The target is a protein from an unclassified Clostridium, annotated as containing the N-terminal domain of the replicative helicase inhibitor G39P. The site is mostly helical, with a few loop residues, and the binder is a 116-residue nanobody. All structures and effects on binding described here are computed, and none has been tested by experiment.

Target sequence: MNKEVFKEQMDILLIAYPNWRIKETDPTTMKVWYESLTENGFNDDNFPKVVKAYMTKECLPPTIASLIDCKKRNGLYEKKKPKLNFVYRDL

Starting nanobody: QVQLVESGGGLVQPRGSLRLSCAASGFVSAIKGISWYRQAPGKEREMVSTIIFRYNFKNYSDSVKGRFTISRDNAKNTVYLHMNSLKPEDTAVYYCNAHLRDSRPWGQGTQVTVSS

Predicted starting complex, target first:
Amino acid sequence: MNKEVFKEQMDILLIAYPNWRIKETDPTTMKVWYESLTENGFNDDNFPKVVKAYMTKECLPPTIASLIDCKKRNGLYEKKKPKLNFVYRDL
Amino acid sequence: QVQLVESGGGLVQPRGSLRLSCAASGFVSAIKGISWYRQAPGKEREMVSTIIFRYNFKNYSDSVKGRFTISRDNAKNTVYLHMNSLKPEDTAVYYCNAHLRDSRPWGQGTQVTVSS
């Protein structure tokens, strides 16, 4: 996931959940969140969609687990390769 | 630098309506969202409503849901708080607060008084 996309979406969540007790100024904390979300299939396409869906429904500040659950419930998995089947079939 | 000026406060009867304006100036392109807060005498400042520009996301405190509406006029760099069905409990100084990456500037506030 692009680091600017990650930071933008985390900033949005911080605005939306003002009582969120996260150490957003701690680089180690933000690195753990970045790596954990990236390893769980969050990317430039799906992370903004998950953040939007989460904010629409959830009154509590997010956790890594609740964002993963939100991704799963909304079917926002990482996209597979673009239609390479079309390319293979046409060759 | 970002400056915020609130306006539209005043004295209104119960069940009346007011529209507050938060006019932003300076480096307005850096603003990610605007929040309205209010502070009644002897109380802590509390969030009333927030708009986040990216998703046109709007949030309201439980005490104002269904009565207040937040909106944005992008051309005027102004965020509005439309207050309907006003109650004496809504009496406070109302502040707007801008959300930037590294700062949260405040306006000076506008007084809203709901009298019987």

Residues are numbered sequentially along each chain, without an antibody numbering scheme. Every mutation is in the binder, and each step is made on, and compared with, the best design so far.

## Step 1: Phe57Val

Phe57, in the binder's CDR2 loop, rests against the target's Ala16 and Met55. If it became valine, would binding suffer?

Yes, binding is predicted to suffer, and the starting design stays. The variant cannot be placed reliably on the target, perhaps because this version of the interface depends on the ring's reach.

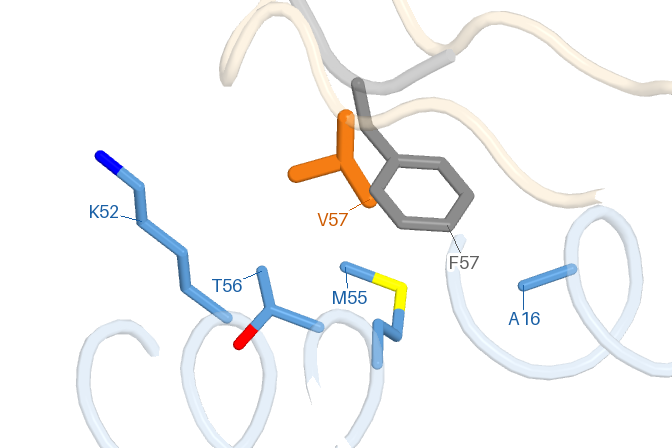
Phe57Val near the target's Ala16 and Met55, with the old side chain gray, the new one orange and target residues blue. In every panel, a dashed line is a polar contact in that particular model; the discussion ignores those that don't recur across predictions.

## Step 2: Arg54Asn and Tyr55Gly

In CDR2, Arg54 forms a salt bridge with the target's Glu8 and touches Ile12. Tyr55 lies against the target's Ile12, Lys52 and Met55, and hydrogen-bonds to Gln9 and the Pro48 backbone. Do Arg54Asn and Tyr55Gly together cost anything?

Yes, predicted binding weakens, and no dependable complex emerges. A charge and a large ring disappear at once, so either loss could be responsible.

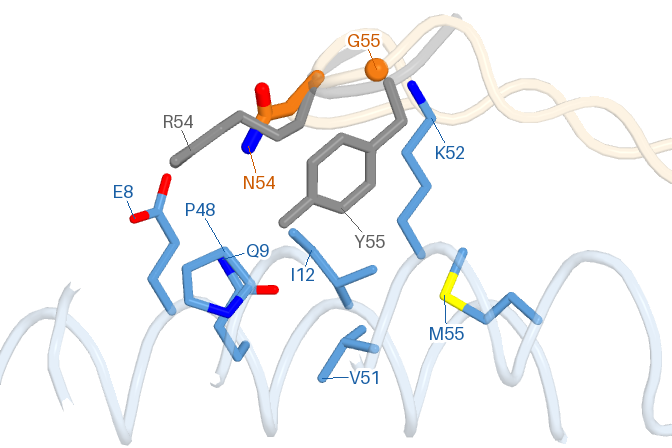
Arg54Asn and Tyr55Gly, laid onto the earlier pose, near the target's Glu8, Gln9, Ile12 and Met55.

## Step 3: Lys32Arg

Lys32, in CDR1, makes a salt bridge with the target's Asp11. Is it true that Lys32Arg binds about equally well?

No, the variant is predicted to bind worse, and its placement is uncertain. Arginine keeps the positive charge, so its broader tip may be the difficulty.

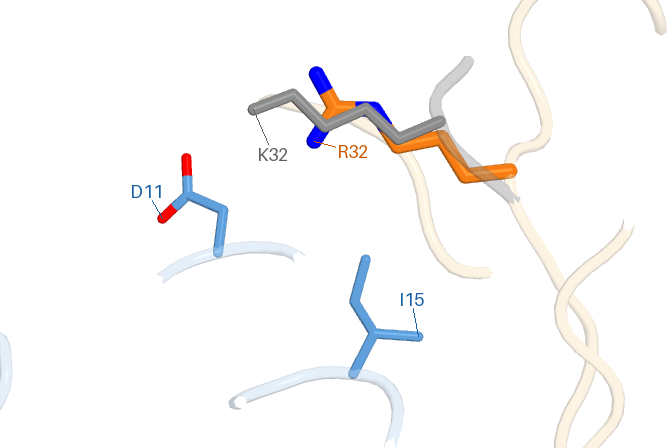
Lys32Arg beside the target's Asp11 and Ile15.

## Step 4: Arg54Lys

Arg54 pairs with the target's Glu8 while leaning on Ile12. What should we expect from Arg54Lys?

Binding probably improves, and this becomes the best design so far. Lysine keeps both interactions, so the contacts do not explain the gain, though its slimmer tip may fit more easily.

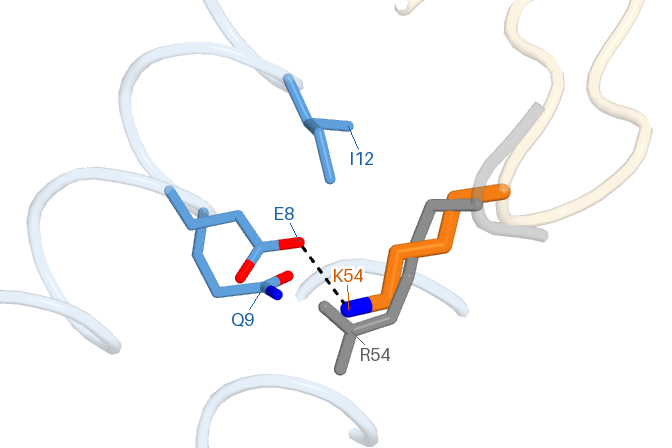
Arg54Lys with the target's Glu8, Gln9 and Ile12.

## Step 5: Lys32Leu and Ile52Asp

Lys32 pairs with the target's Asp11, and Ile52, in CDR2, covers the target's Ile12, Ile15 and Ala16. Would binding suffer with Lys32Leu and Ile52Asp?

No, predicted binding improves greatly, and both mutations are kept. Leu32 sits against Asp11 without a salt bridge, while Asp52 still touches Ile12 and Ile15. The binder's Thr50 gains a hydrogen bond to the target's Ile15 backbone, and its His99 gains one to Asp11. Its Phe57 trades contact with Ala16 for Thr56, and its Arg101 no longer sits close to the like charge of the target's Lys7.

Placing aspartate against hydrophobic residues is usually costly, so the gain may come from this wider resettling. Neither mutation can be credited alone.

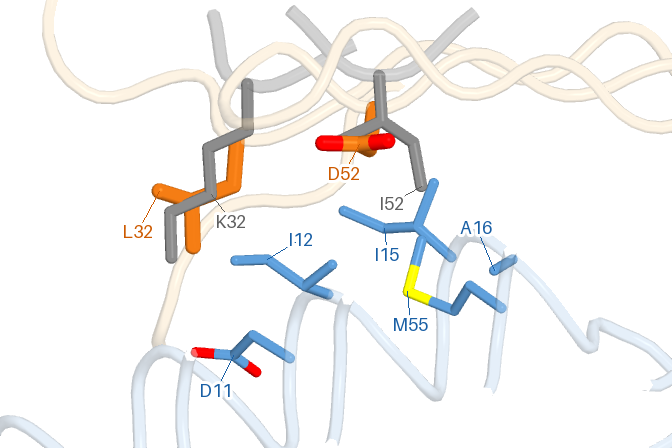
Lys32Leu and Ile52Asp near the target's Asp11, Ile12, Ile15 and Ala16.

## Step 6: Asn59Met and Arg104Met

Asn59, in CDR2, hydrogen-bonds to the target's Ala16 backbone, and Arg104, in CDR3, forms a salt bridge with the target's Glu24. Is there a price for Asn59Met and Arg104Met?

Yes, a large predicted loss, with no reliable binding arrangement, so both are dropped. Methionine cannot reproduce either polar interaction, but their separate importance is unknown.

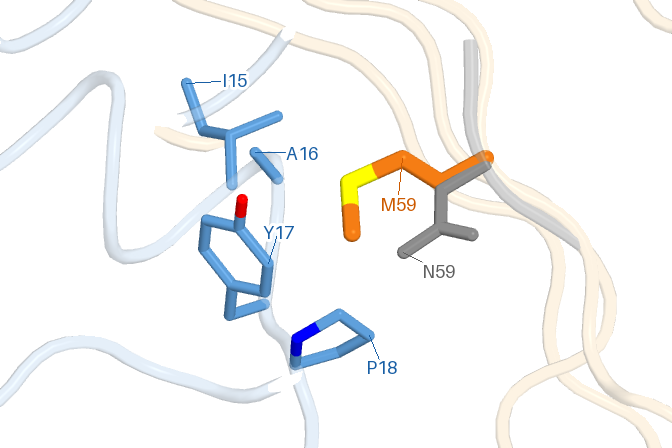
Asn59Met, laid onto the earlier pose, near the target's Ala16, Tyr17 and Pro18.

## Step 7: Asn59Tyr

This time only Asn59, with its bond to the target's Ala16 backbone, changes. True or false: Asn59Tyr leaves binding about the same?

False, as modelled binding is far worse and the complex is poorly defined. A bulky, rigid ring may be hard to accommodate here.

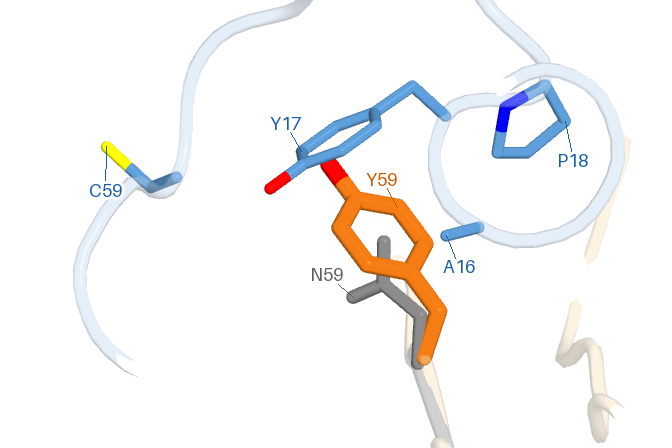
Asn59Tyr, laid onto the earlier pose, near the target's Ala16, Tyr17, Pro18 and Cys59.

## Step 8: Ile51Met

The binder's Ile51, in CDR2, only grazes the target's Ile15. What is the likely outcome of Ile51Met?

Binding is probably unchanged, and isoleucine stays. Methionine makes equally little contact, which suggests that this side chain contributes little to the interface.

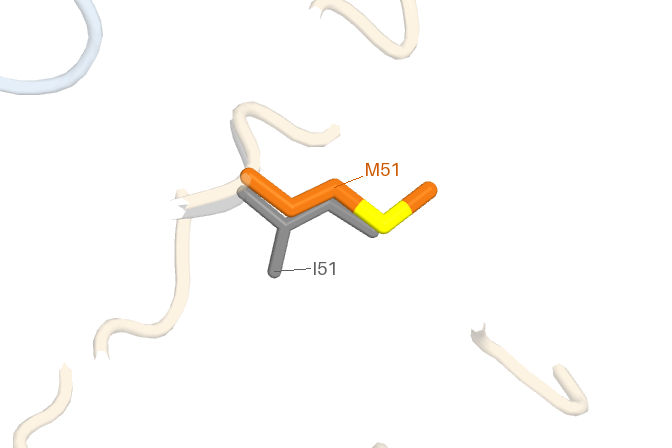
Ile51Met, with no target residue close enough to be drawn.

## Step 9: Phe57Val

Phe57 now lies against the target's Met55 and Thr56. If Phe57Val were made in this design, would binding suffer?

No, it is predicted to improve, and valine is carried forward. Val57 touches only Met55, and the binder's Thr50 and Asn59 lose their hydrogen bonds to the target's backbone. These losses do not explain a gain, though a smaller residue may let the loop settle more comfortably. The same mutation hurt in step 1, so its effect appears to depend on the surrounding residues.

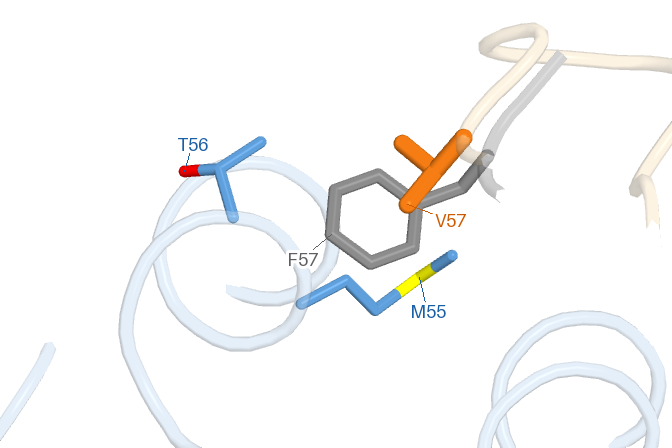
Phe57Val beside the target's Met55 and Thr56.

## Step 10: Tyr55Asp

The binder's Tyr55 nestles among the target's Gln9, Ile12, Lys52 and Met55, with hydrogen bonds to Gln9 and the Pro48 backbone. Does Tyr55Asp cost us anything?

Yes, predicted binding falls sharply, and no trustworthy placement is found. Aspartate is probably too short to reach the same partners, and it brings a charge into a partly hydrophobic spot.

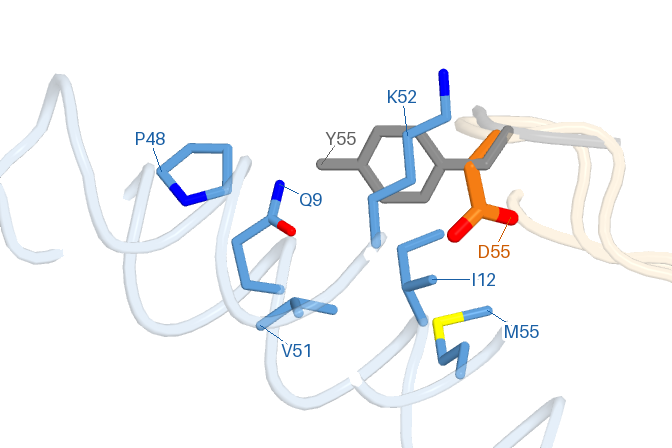
Tyr55Asp, laid onto the earlier pose, among the target's Gln9, Ile12, Pro48, Lys52 and Met55.

## Step 11: His99Tyr and Arg101Ser

In CDR3, His99 hydrogen-bonds to the target's Asp11 and also contacts Leu14 and Ile15. Arg101 forms salt bridges with the target's Glu4 and Asp11 and lies along Lys7. Is it fair to say that His99Tyr with Arg101Ser binds about equally well?

No, the pair is predicted to bind far worse. Tyr99 keeps histidine's contacts, but Ser101 merely brushes Lys7 and Asp11, and the binder's Asp52 loses touch with Ile15. The missing salt bridges are a plausible cause, although neither mutation is tested alone.

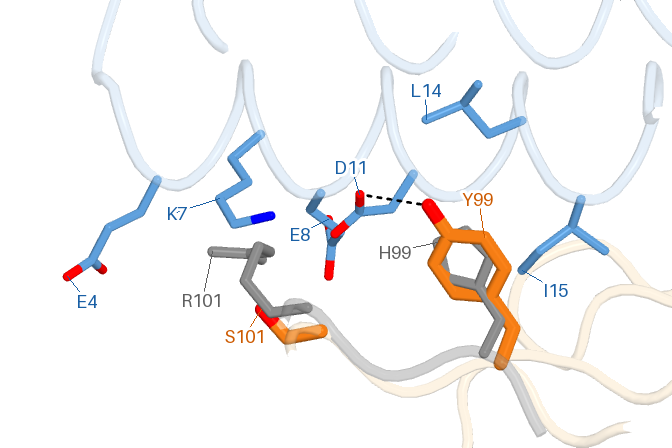
His99Tyr and Arg101Ser near the target's Glu4, Lys7, Asp11, Leu14 and Ile15.

## Step 12: Ile51Thr

The binder's Ile51 still has only marginal contact with the target's Ile15. What might Ile51Thr do?

Predicted binding holds steady, so isoleucine remains. Threonine also hardly reaches Ile15, and the tolerance of a smaller, polar residue again suggests a peripheral position.

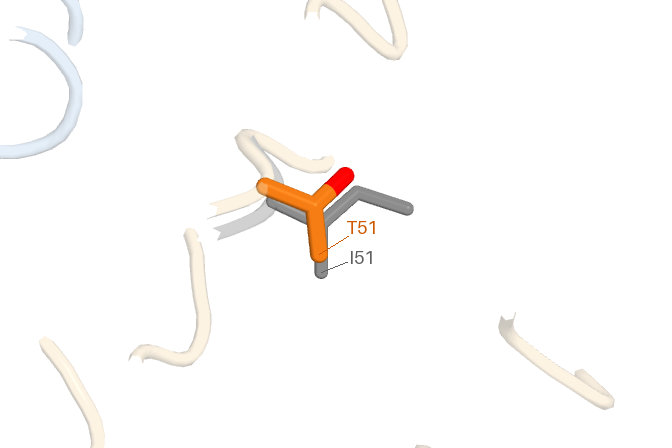
Ile51Thr, with no target residue near enough to be shown.

## Step 13: Lys54Glu

The binder's Lys54 forms a salt bridge with the target's Glu8 and touches Ile12. Would binding suffer if Lys54Glu reversed its charge?

Yes, the predicted loss is large, and lysine stays. Glu54 still touches Ile12, but the salt bridge is gone, as is the contact between the binder's Asp52 and Ile15. Attraction to Glu8 has probably become repulsion.

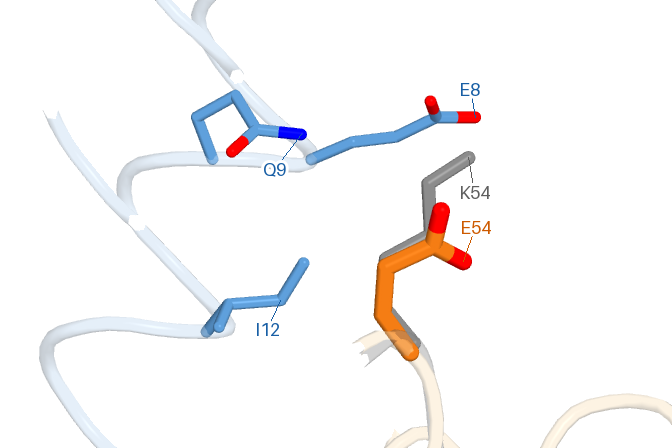
Lys54Glu with the target's Glu8, Gln9 and Ile12.

## Step 14: Gly33His

Gly33, in CDR1, just skims the target's Ile15. Does Gly33His come at a cost?

Yes, modelled binding is much weaker, and the variant has no convincing position on the target. There may be no room for a ring, or the loop may need glycine's backbone freedom.

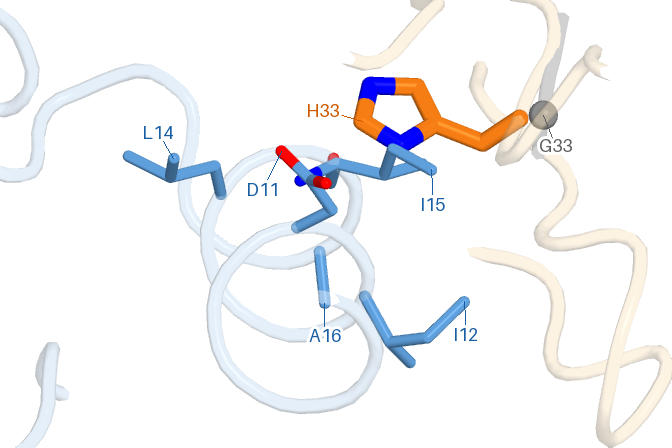
Gly33His, laid onto the earlier pose, near the target's Asp11, Ile12 and Ile15.

## Step 15: Val57Tyr

The binder's Val57 touches the target's Met55. True or false: Val57Tyr binds about as well?

False, since predicted binding is worse, and valine stays. Tyr57 reaches both Ala16 and Met55, and the binder's Thr50 and Asn59 regain their bonds to the target's backbone. The added contacts do not account for the loss, but together with step 9 the result suggests that this interface now prefers a small residue here.

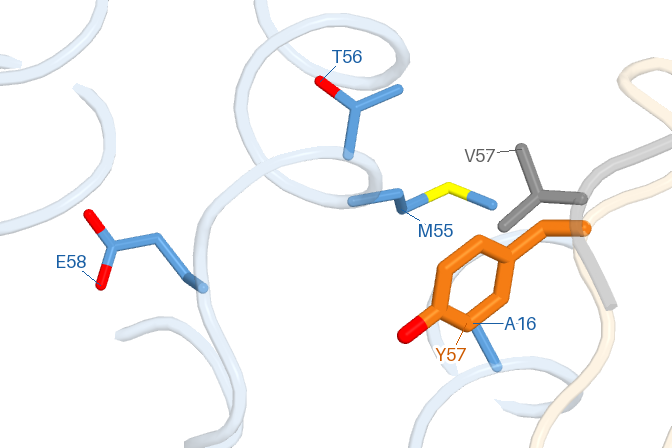
Val57Tyr near the target's Ala16, Met55, Thr56 and Glu58.

## Step 16: Tyr55His and His99Glu

The binder's Tyr55 bonds to the target's Gln9 and Pro48 backbone while lying against Ile12, Lys52 and Met55. Its His99 bonds to Asp11 and touches Leu14 and Ile15. What should we expect from Tyr55His with His99Glu?

Binding is probably much diminished, and the complex cannot be modelled reliably, so neither is kept. Histidine lacks tyrosine's reach, and glutamate may repel Asp11. Either or both could matter.

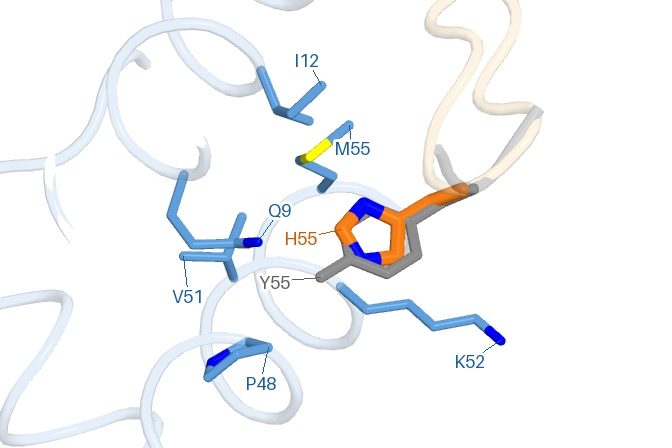
Tyr55His, laid onto the earlier pose, among the target's Gln9, Ile12, Pro48 and Met55.

## Step 17: Asn59Lys

The binder's Asn59 now scarcely touches the target's Ala16. If Asn59Lys were made, would binding suffer?

No, binding is predicted to improve, and the mutation is kept. Lys59 lies along the target's Ala16, Tyr17 and Met55 and hydrogen-bonds to the backbones of Met55 and Glu58. A flexible chain ending in a charged hydrogen-bond donor seems to suit this spot. Methionine and tyrosine lack that combination, though both were tried while the binder still had Phe57.

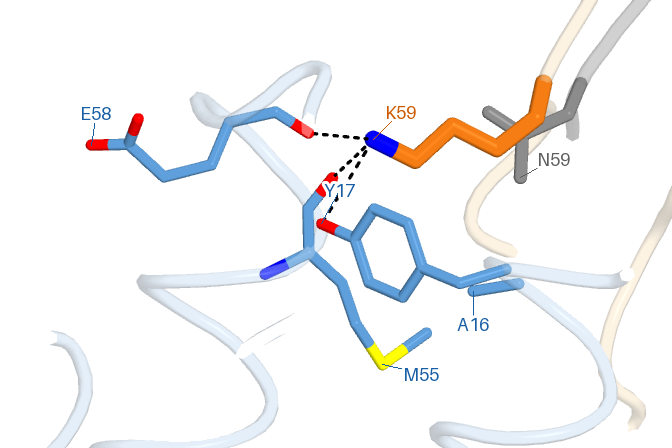
Asn59Lys with the target's Ala16, Tyr17, Met55 and Glu58.

## What the target wants

The best design overall carries Lys32Leu, Ile52Asp, Arg54Lys, Phe57Val and Asn59Lys. It is predicted to bind far better than the starting nanobody, and its interface is modelled with confidence.

Final nanobody: QVQLVESGGGLVQPRGSLRLSCAASGFVSAILGISWYRQAPGKEREMVSTIDFKYNVKKYSDSVKGRFTISRDNAKNTVYLHMNSLKPEDTAVYYCNAHLRDSRPWGQGTQVTVSS

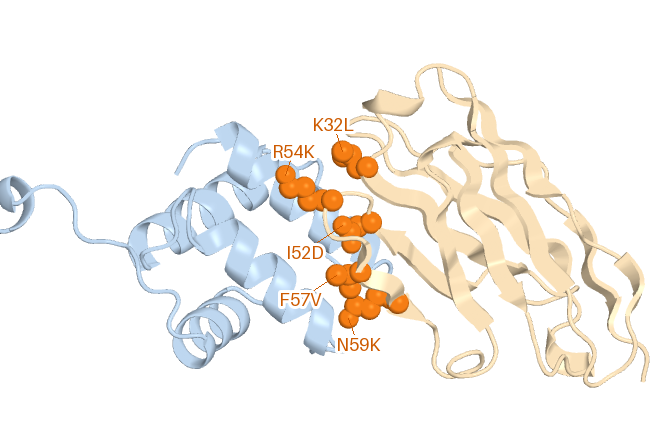
The final complex, with the target pale blue, the binder pale orange and side chains that differ from the start as orange spheres.

The predictions favor a binder that covers the target's hydrophobic Ile12, Ile15 and Met55 and meets the nearby acids with positive charges. In CDR2, that means tyrosine at 55 for both packing and hydrogen bonding, lysine at 54 facing the target's Glu8, and lysine at 59 reaching the target's backbone. Leu32 and Asp52 are favored as a pair, and valine is preferred at 57 once they and Lys54 are present.

In CDR3, the modelled interface uses His99 against the target's Asp11, Arg101 against Glu4 and Asp11, and Arg104 against Glu24, although none was changed alone. The binder's framework residue Met47 also touches the target's Pro18, while position 51 tolerates both substitutions tried.

The predictions argue against acids at binder positions 54 and 55, arginine at 32, rings at 33 and 59, an aromatic residue at 57 in the improved interface, and mutation pairs that remove the CDR3 salt bridges.